User: The target is bacterial aspartate 1-decarboxylase.

Target sequence: MLRSVLYSKCHRATVTAADLNYEGSLSLDPVLMAACGWAPHEHIHVVNINNGHRFETYLIEAPTSGTGTVQINGAAARLCQVGDLVIILSYCQLETHLINTWAPNIVCVNVQNQVITSPSHPKEPIRA

Starting minibinder sequence: SNDYLEYKDELEEMYLEMRKKFREEFYEENPGADNKEYREAFEEFAKEVQEEFEKWIEEKRAAQ

Model: All structures and binding outcomes here are computed predictions, not measurements.

User: For the first trial, predict how target engagement responds to mutating the binder's asparagine 2 to tryptophan, lysine 8 to threonine, tyrosine 15 to tryptophan and glutamine 50 to phenylalanine.

Model: Probably far weaker engagement, with no reliable pose. Originally, Tyr15 and Gln50 hydrogen-bond to the backbone of target Gly83 and Val111, respectively. Losing those bonds may matter, but no single mutation can be blamed. The starting design remains the template.

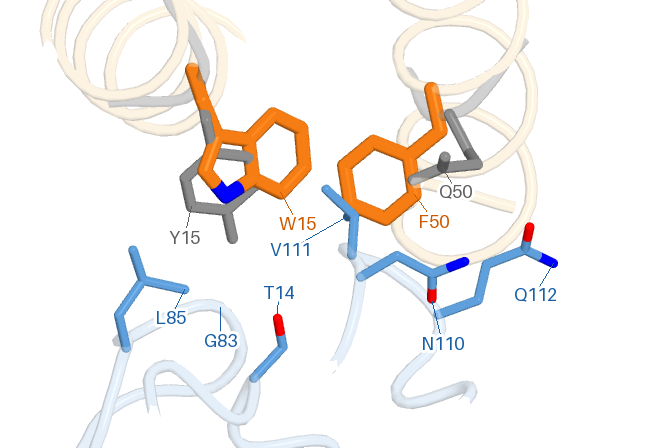
Glutamine 50 to phenylalanine and tyrosine 15 to tryptophan, overlaid on the starting pose near target Gly83 and Val111, with old side chains gray, new ones orange and target residues blue. The close-ups each come from a single predicted structure, whose polar contacts are dashed; a bond that most other predictions lack is treated as absent in the text.

User: Does alanine 46 to arginine reduce binding?

Model: No, it increases predicted binding. Ala46 only grazes target Val111 and Gln112, whereas the longer Arg46 rests against both and hydrogen-bonds to their backbones and Gln112's side chain. Binder Tyr4 also gains a bond to Val111's backbone. This becomes the template.

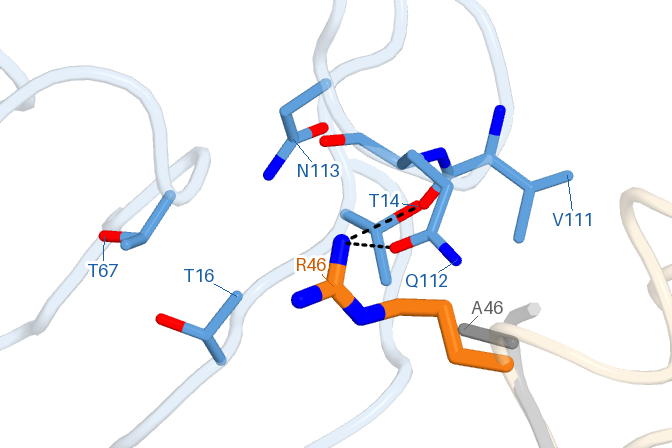
Alanine 46 to arginine beside target Val111 and Gln112.

User: Does the binder bind better with arginine 23 to tyrosine and arginine 39 to tyrosine?

Model: No, far worse in the prediction, which cannot place it confidently. Arg23 only brushes target Gln81 and Arg39 lies against target Ala17, so the contacts hardly explain the drop.

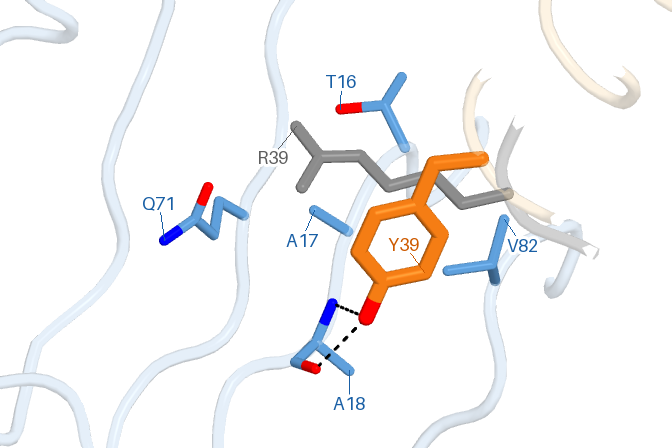
Arginine 39 to tyrosine near target Ala17 and Val82.

User: Estimate whether lysine 8 to histidine with arginine 19 to lysine improves, impairs or maintains binding.

Model: Likely impairs. Position 8 trades contact with target Cys108 for a hydrogen bond to target Arg12. Lys19 keeps the salt bridge to target Asp84, but its hydrogen bond to the target backbone shifts from Val82 to Gly83. Neither change clearly explains the loss.

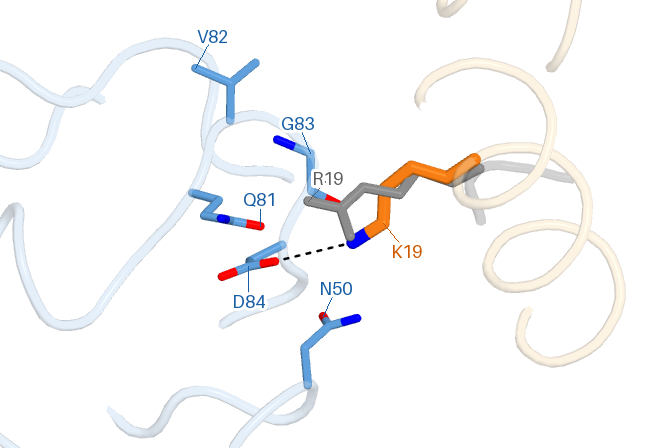
Arginine 19 to lysine near target Val82, Gly83 and Asp84.

User: Would glutamate 12 to methionine compromise the binder's hold?

Model: Yes, likely severely, and no dependable pose emerges. Glu12, on the first helix, touches target Leu85 and forms a salt bridge with target Arg12. In this template, that charge pairing appears to matter.

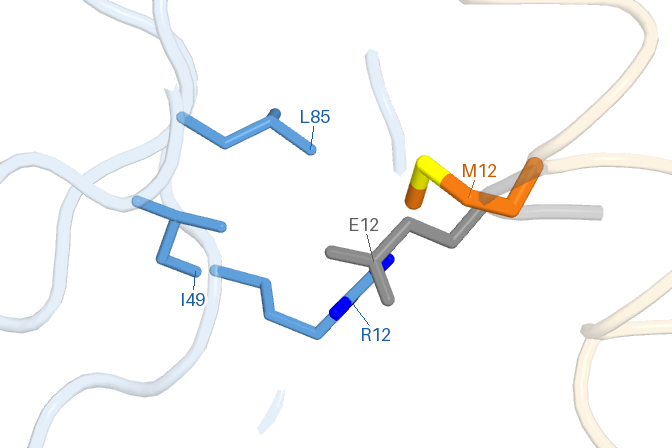
Glutamate 12 to methionine beside target Arg12 and Leu85.

User: Predict the consequence of tyrosine 15 to valine with glutamate 43 to leucine.

Model: Probably much weaker engagement, with the binder's placement uncertain. Tyr15 lies against target Leu85 and Val111 and bonds to Gly83, while Glu43 only skims target Thr16. Valine's shorter reach and missing hydroxyl are plausible causes, though not isolated.

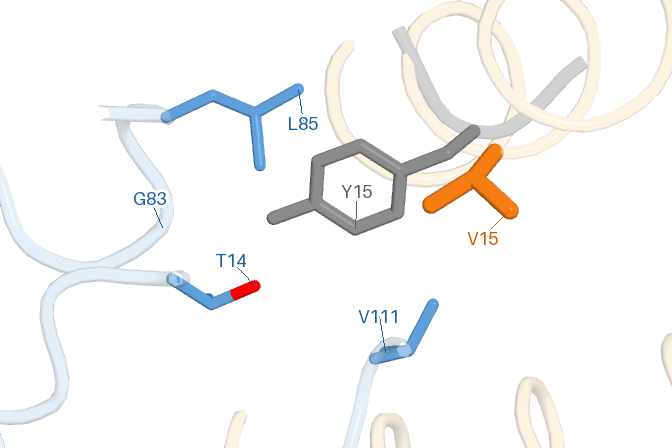
Tyrosine 15 to valine, overlaid on the template pose near target Gly83 and Leu85.

User: Do lysine 8 to glutamine, glutamate 12 to methionine, arginine 19 to histidine and arginine 39 to glutamate together reduce binding?

Model: No, they increase modelled binding, and all enter the template. Gln8 makes a backbone hydrogen bond with target Arg12, and Met12 rests against Arg12 and Leu85. His19 still touches target Gly83 but loses the bonds to Val82 and Asp84, while Glu39 adds contact with Val82. Methionine alone fares badly, so context matters: perhaps removing positive charge from the binder makes Glu12 dispensable.

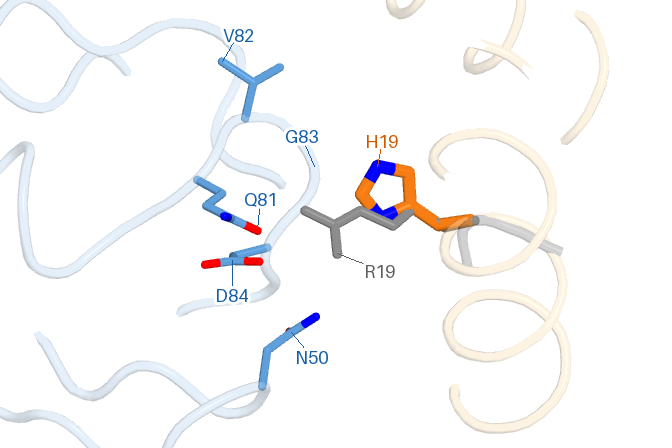
Arginine 19 to histidine near target Gly83 and Asp84.

User: Is binding better with glutamine 50 to tyrosine?

Model: No, it is predicted to be much worse. Tyr50 touches target Val111 and Gln112 but loses glutamine's contact with Asn110 and its bond to Val111's backbone. A bulky ring apparently cannot replace that amide.

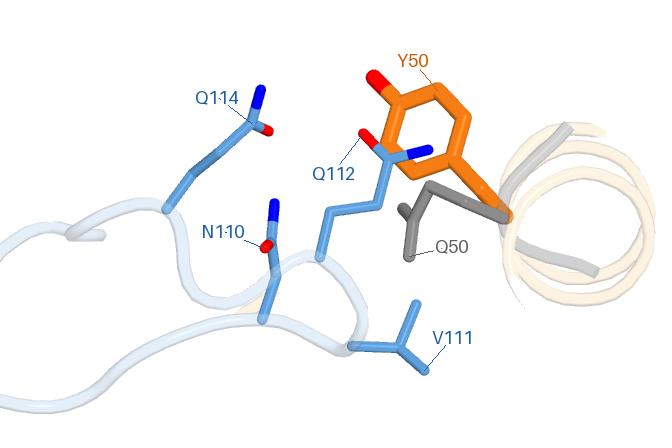
Glutamine 50 to tyrosine beside target Asn110, Val111 and Gln112.

User: Estimate the effect of leucine 16 to isoleucine, histidine 19 to serine, glutamate 39 to tyrosine and glutamate 43 to threonine.

Model: They likely impair binding greatly. Ile16 scarcely reaches target Leu85, Ser19 loses target Gly83, Tyr39 loses target Val82, and Thr43 has no lasting contact. These packing losses may add up.

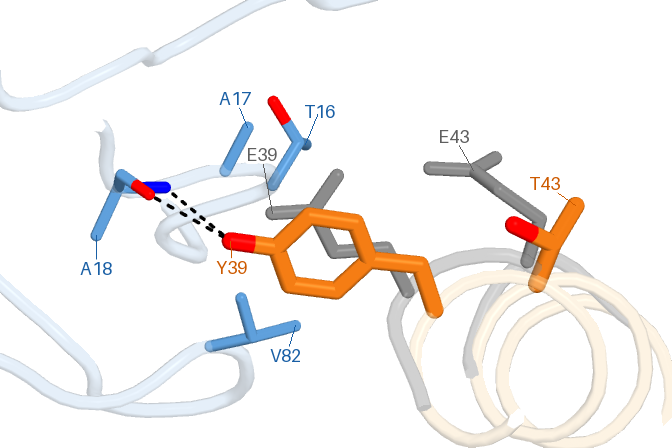
Glutamate 39 to tyrosine and glutamate 43 to threonine near target Thr16, Ala17 and Val82.

User: Would asparagine 35 to glutamine compromise the hold?

Model: Unlikely; the hold probably stays the same. Asn35 has no stable contact, and Gln35 just brushes target Ala18 and Val82. Binder Glu39 gains a bond to Ala18's backbone without evident benefit, and the template is unchanged.

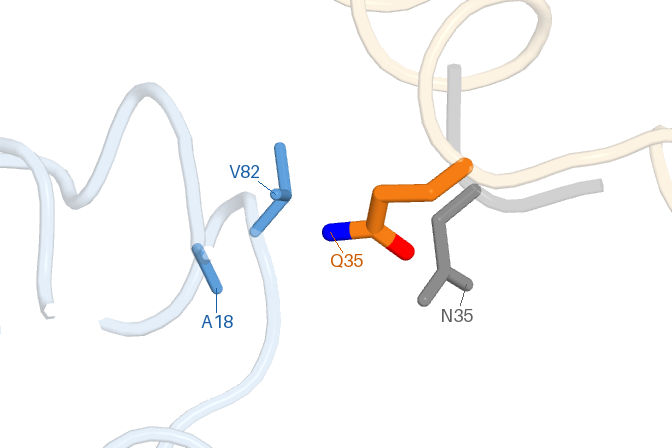
Asparagine 35 to glutamine near target Ala18 and Val82.

User: Predict the consequence of tyrosine 4 to aspartate with phenylalanine 42 to tryptophan.

Model: Probably far weaker engagement. Asp4 loses tyrosine's contacts with target Asn110, Val111 and Ile116. Trp42 keeps phenylalanine's partners and adds target Thr16, but binder Met12 leaves target Leu85. Either mutation could be responsible.

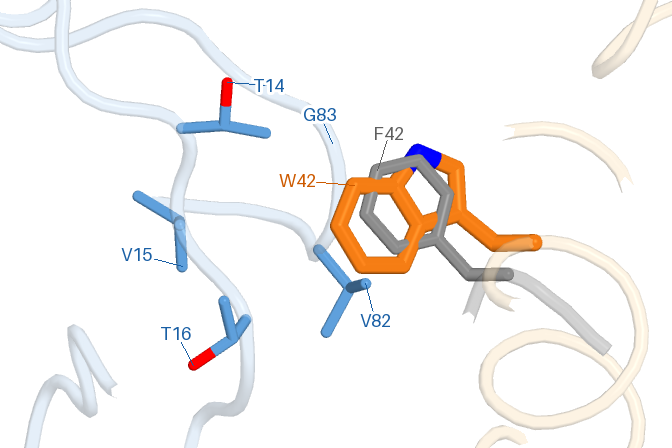
Phenylalanine 42 to tryptophan near target Thr14, Thr16 and Val82.

User: Does tryptophan 56 to phenylalanine reduce binding?

Model: Yes, it reduces predicted binding. Neither residue consistently touches the target, though binder Gln50 stops resting against target Gln112 and binder Arg46 gains a backbone bond there. The effect may be indirect, through how the helices sit together.

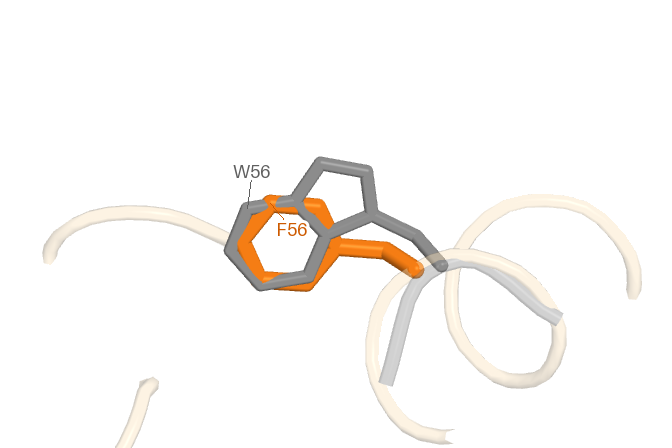
Tryptophan 56 to phenylalanine, with the template overlaid on the new pose and no target residue nearby.

User: Is binding better with glutamine 8 to threonine, aspartate 9 to glutamine, leucine 16 to methionine and phenylalanine 42 to tyrosine?

Model: No, it is expected to be far worse, with no convincing pose. In the template, Gln8 and Asp9 engage target Arg12, Leu16 meets target Leu85, and Phe42 covers target Thr14, Val82 and Gly83. This trial cannot separate their roles.

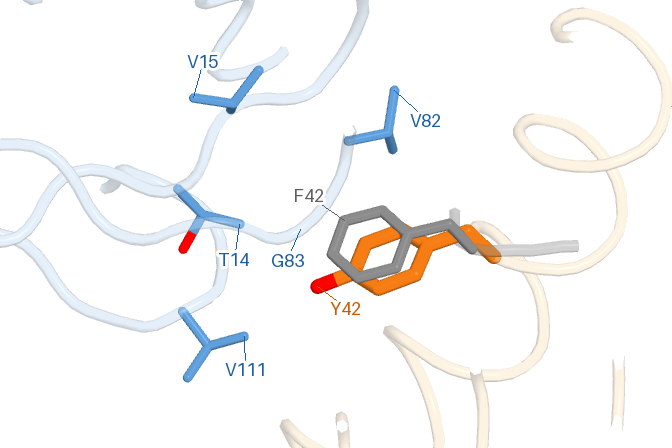
Phenylalanine 42 to tyrosine, overlaid on the template pose near target Thr14, Val82 and Gly83.

User: Estimate whether aspartate 9 to glutamine alone improves, impairs or maintains binding.

Model: Likely impairs it greatly. The salt bridge with target Arg12 becomes an ordinary hydrogen bond, and binder Tyr4 loses its bond to target Val111. Negative charge at position 9 seems important.

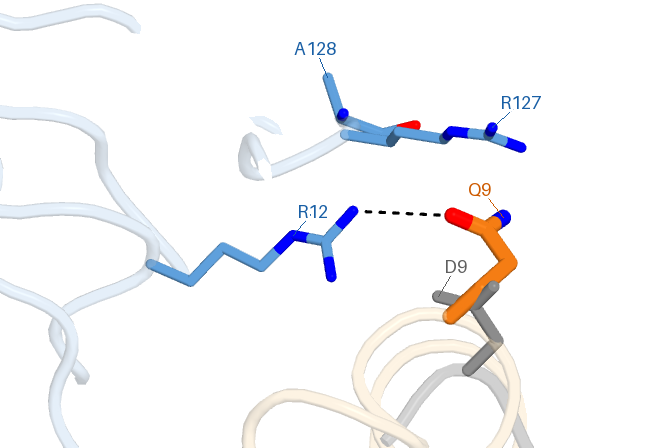
Aspartate 9 to glutamine beside target Arg12.

User: Would leucine 16 to glutamate with histidine 19 to threonine compromise the hold?

Model: Yes, likely badly, leaving no trustworthy pose. Leu16 lies against target Leu85 and His19 against target Gly83. A charge may suit that nonpolar contact poorly, and threonine may be too short.

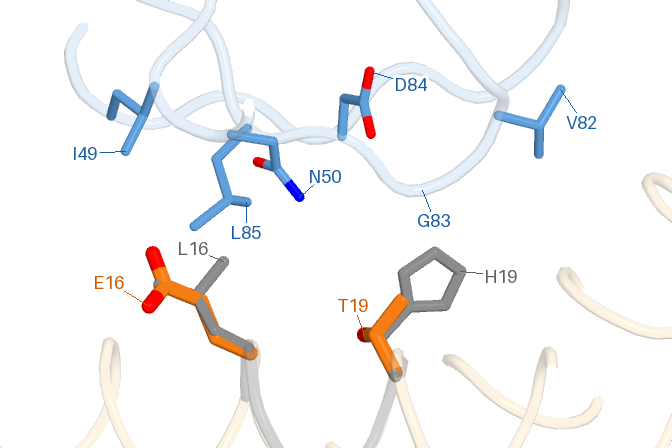
Leucine 16 to glutamate and histidine 19 to threonine, overlaid on the template pose near target Gly83 and Leu85.

User: Predict the consequence of aspartate 3 to leucine with asparagine 35 to glutamine.

Model: Probably stronger engagement, and both join the template. Gln35 and binder Glu39 now hydrogen-bond to target Ala18's backbone, although binder Tyr4 loses its bond to target Val111. Gln35 alone changes little, so Leu3 or the pairing seems to matter. Position 3 has no lasting target contact before or after, which leaves its role unexplained.

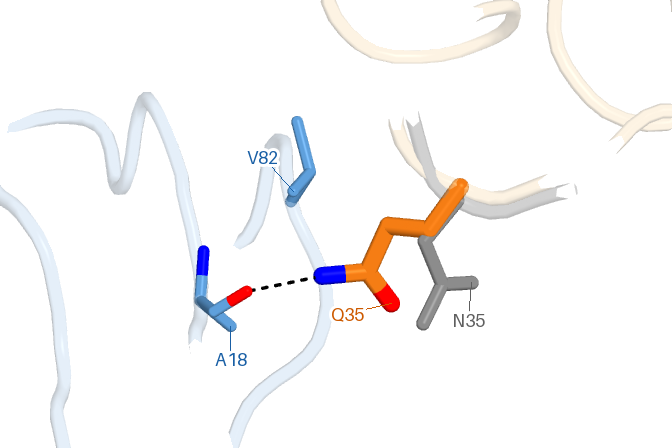
Asparagine 35 to glutamine beside target Ala18 and Val82.

User: Which design is best overall?

Model: This latest template, predicted to bind far better than the start, with a confidently modelled interface. It carries Leu3, Gln8, Met12, His19, Gln35, Glu39 and Arg46.

Final sequence: SNLYLEYQDELMEMYLEMHKKFREEFYEENPGADQKEYEEAFEEFRKEVQEEFEKWIEEKRAAQ

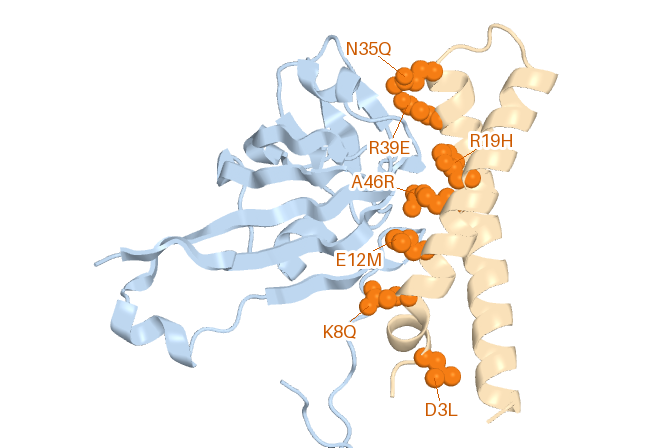
The final complex, with the target pale blue, the binder pale orange and mutated side chains as orange spheres.

User: What does this target want from a binder?

Model: On the first helix, the predictions favor a negative Asp9 facing target Arg12, nonpolar Met12 and Leu16 against target Leu85, and an aromatic Tyr4 on target Asn110 and Ile116. Tyr15 supplies both a ring for packing and a hydroxyl for target Gly83.

On the second helix, they favor Phe42 over target Thr14, Val82 and Gly83, with nonpolar Val49 and Phe53 at target Val111. They also favor long polar side chains that reach the target's backbone: Arg46 and Gln50 around Val111, and Gln35 and Glu39 at Ala18.

They disfavor neutralizing Asp9, putting tyrosine at 50, shrinking Trp56 and introducing Met12 on its own. Replacing Tyr4, Tyr15, Leu16 or Phe42 also looks risky, though that evidence comes only from combined mutations.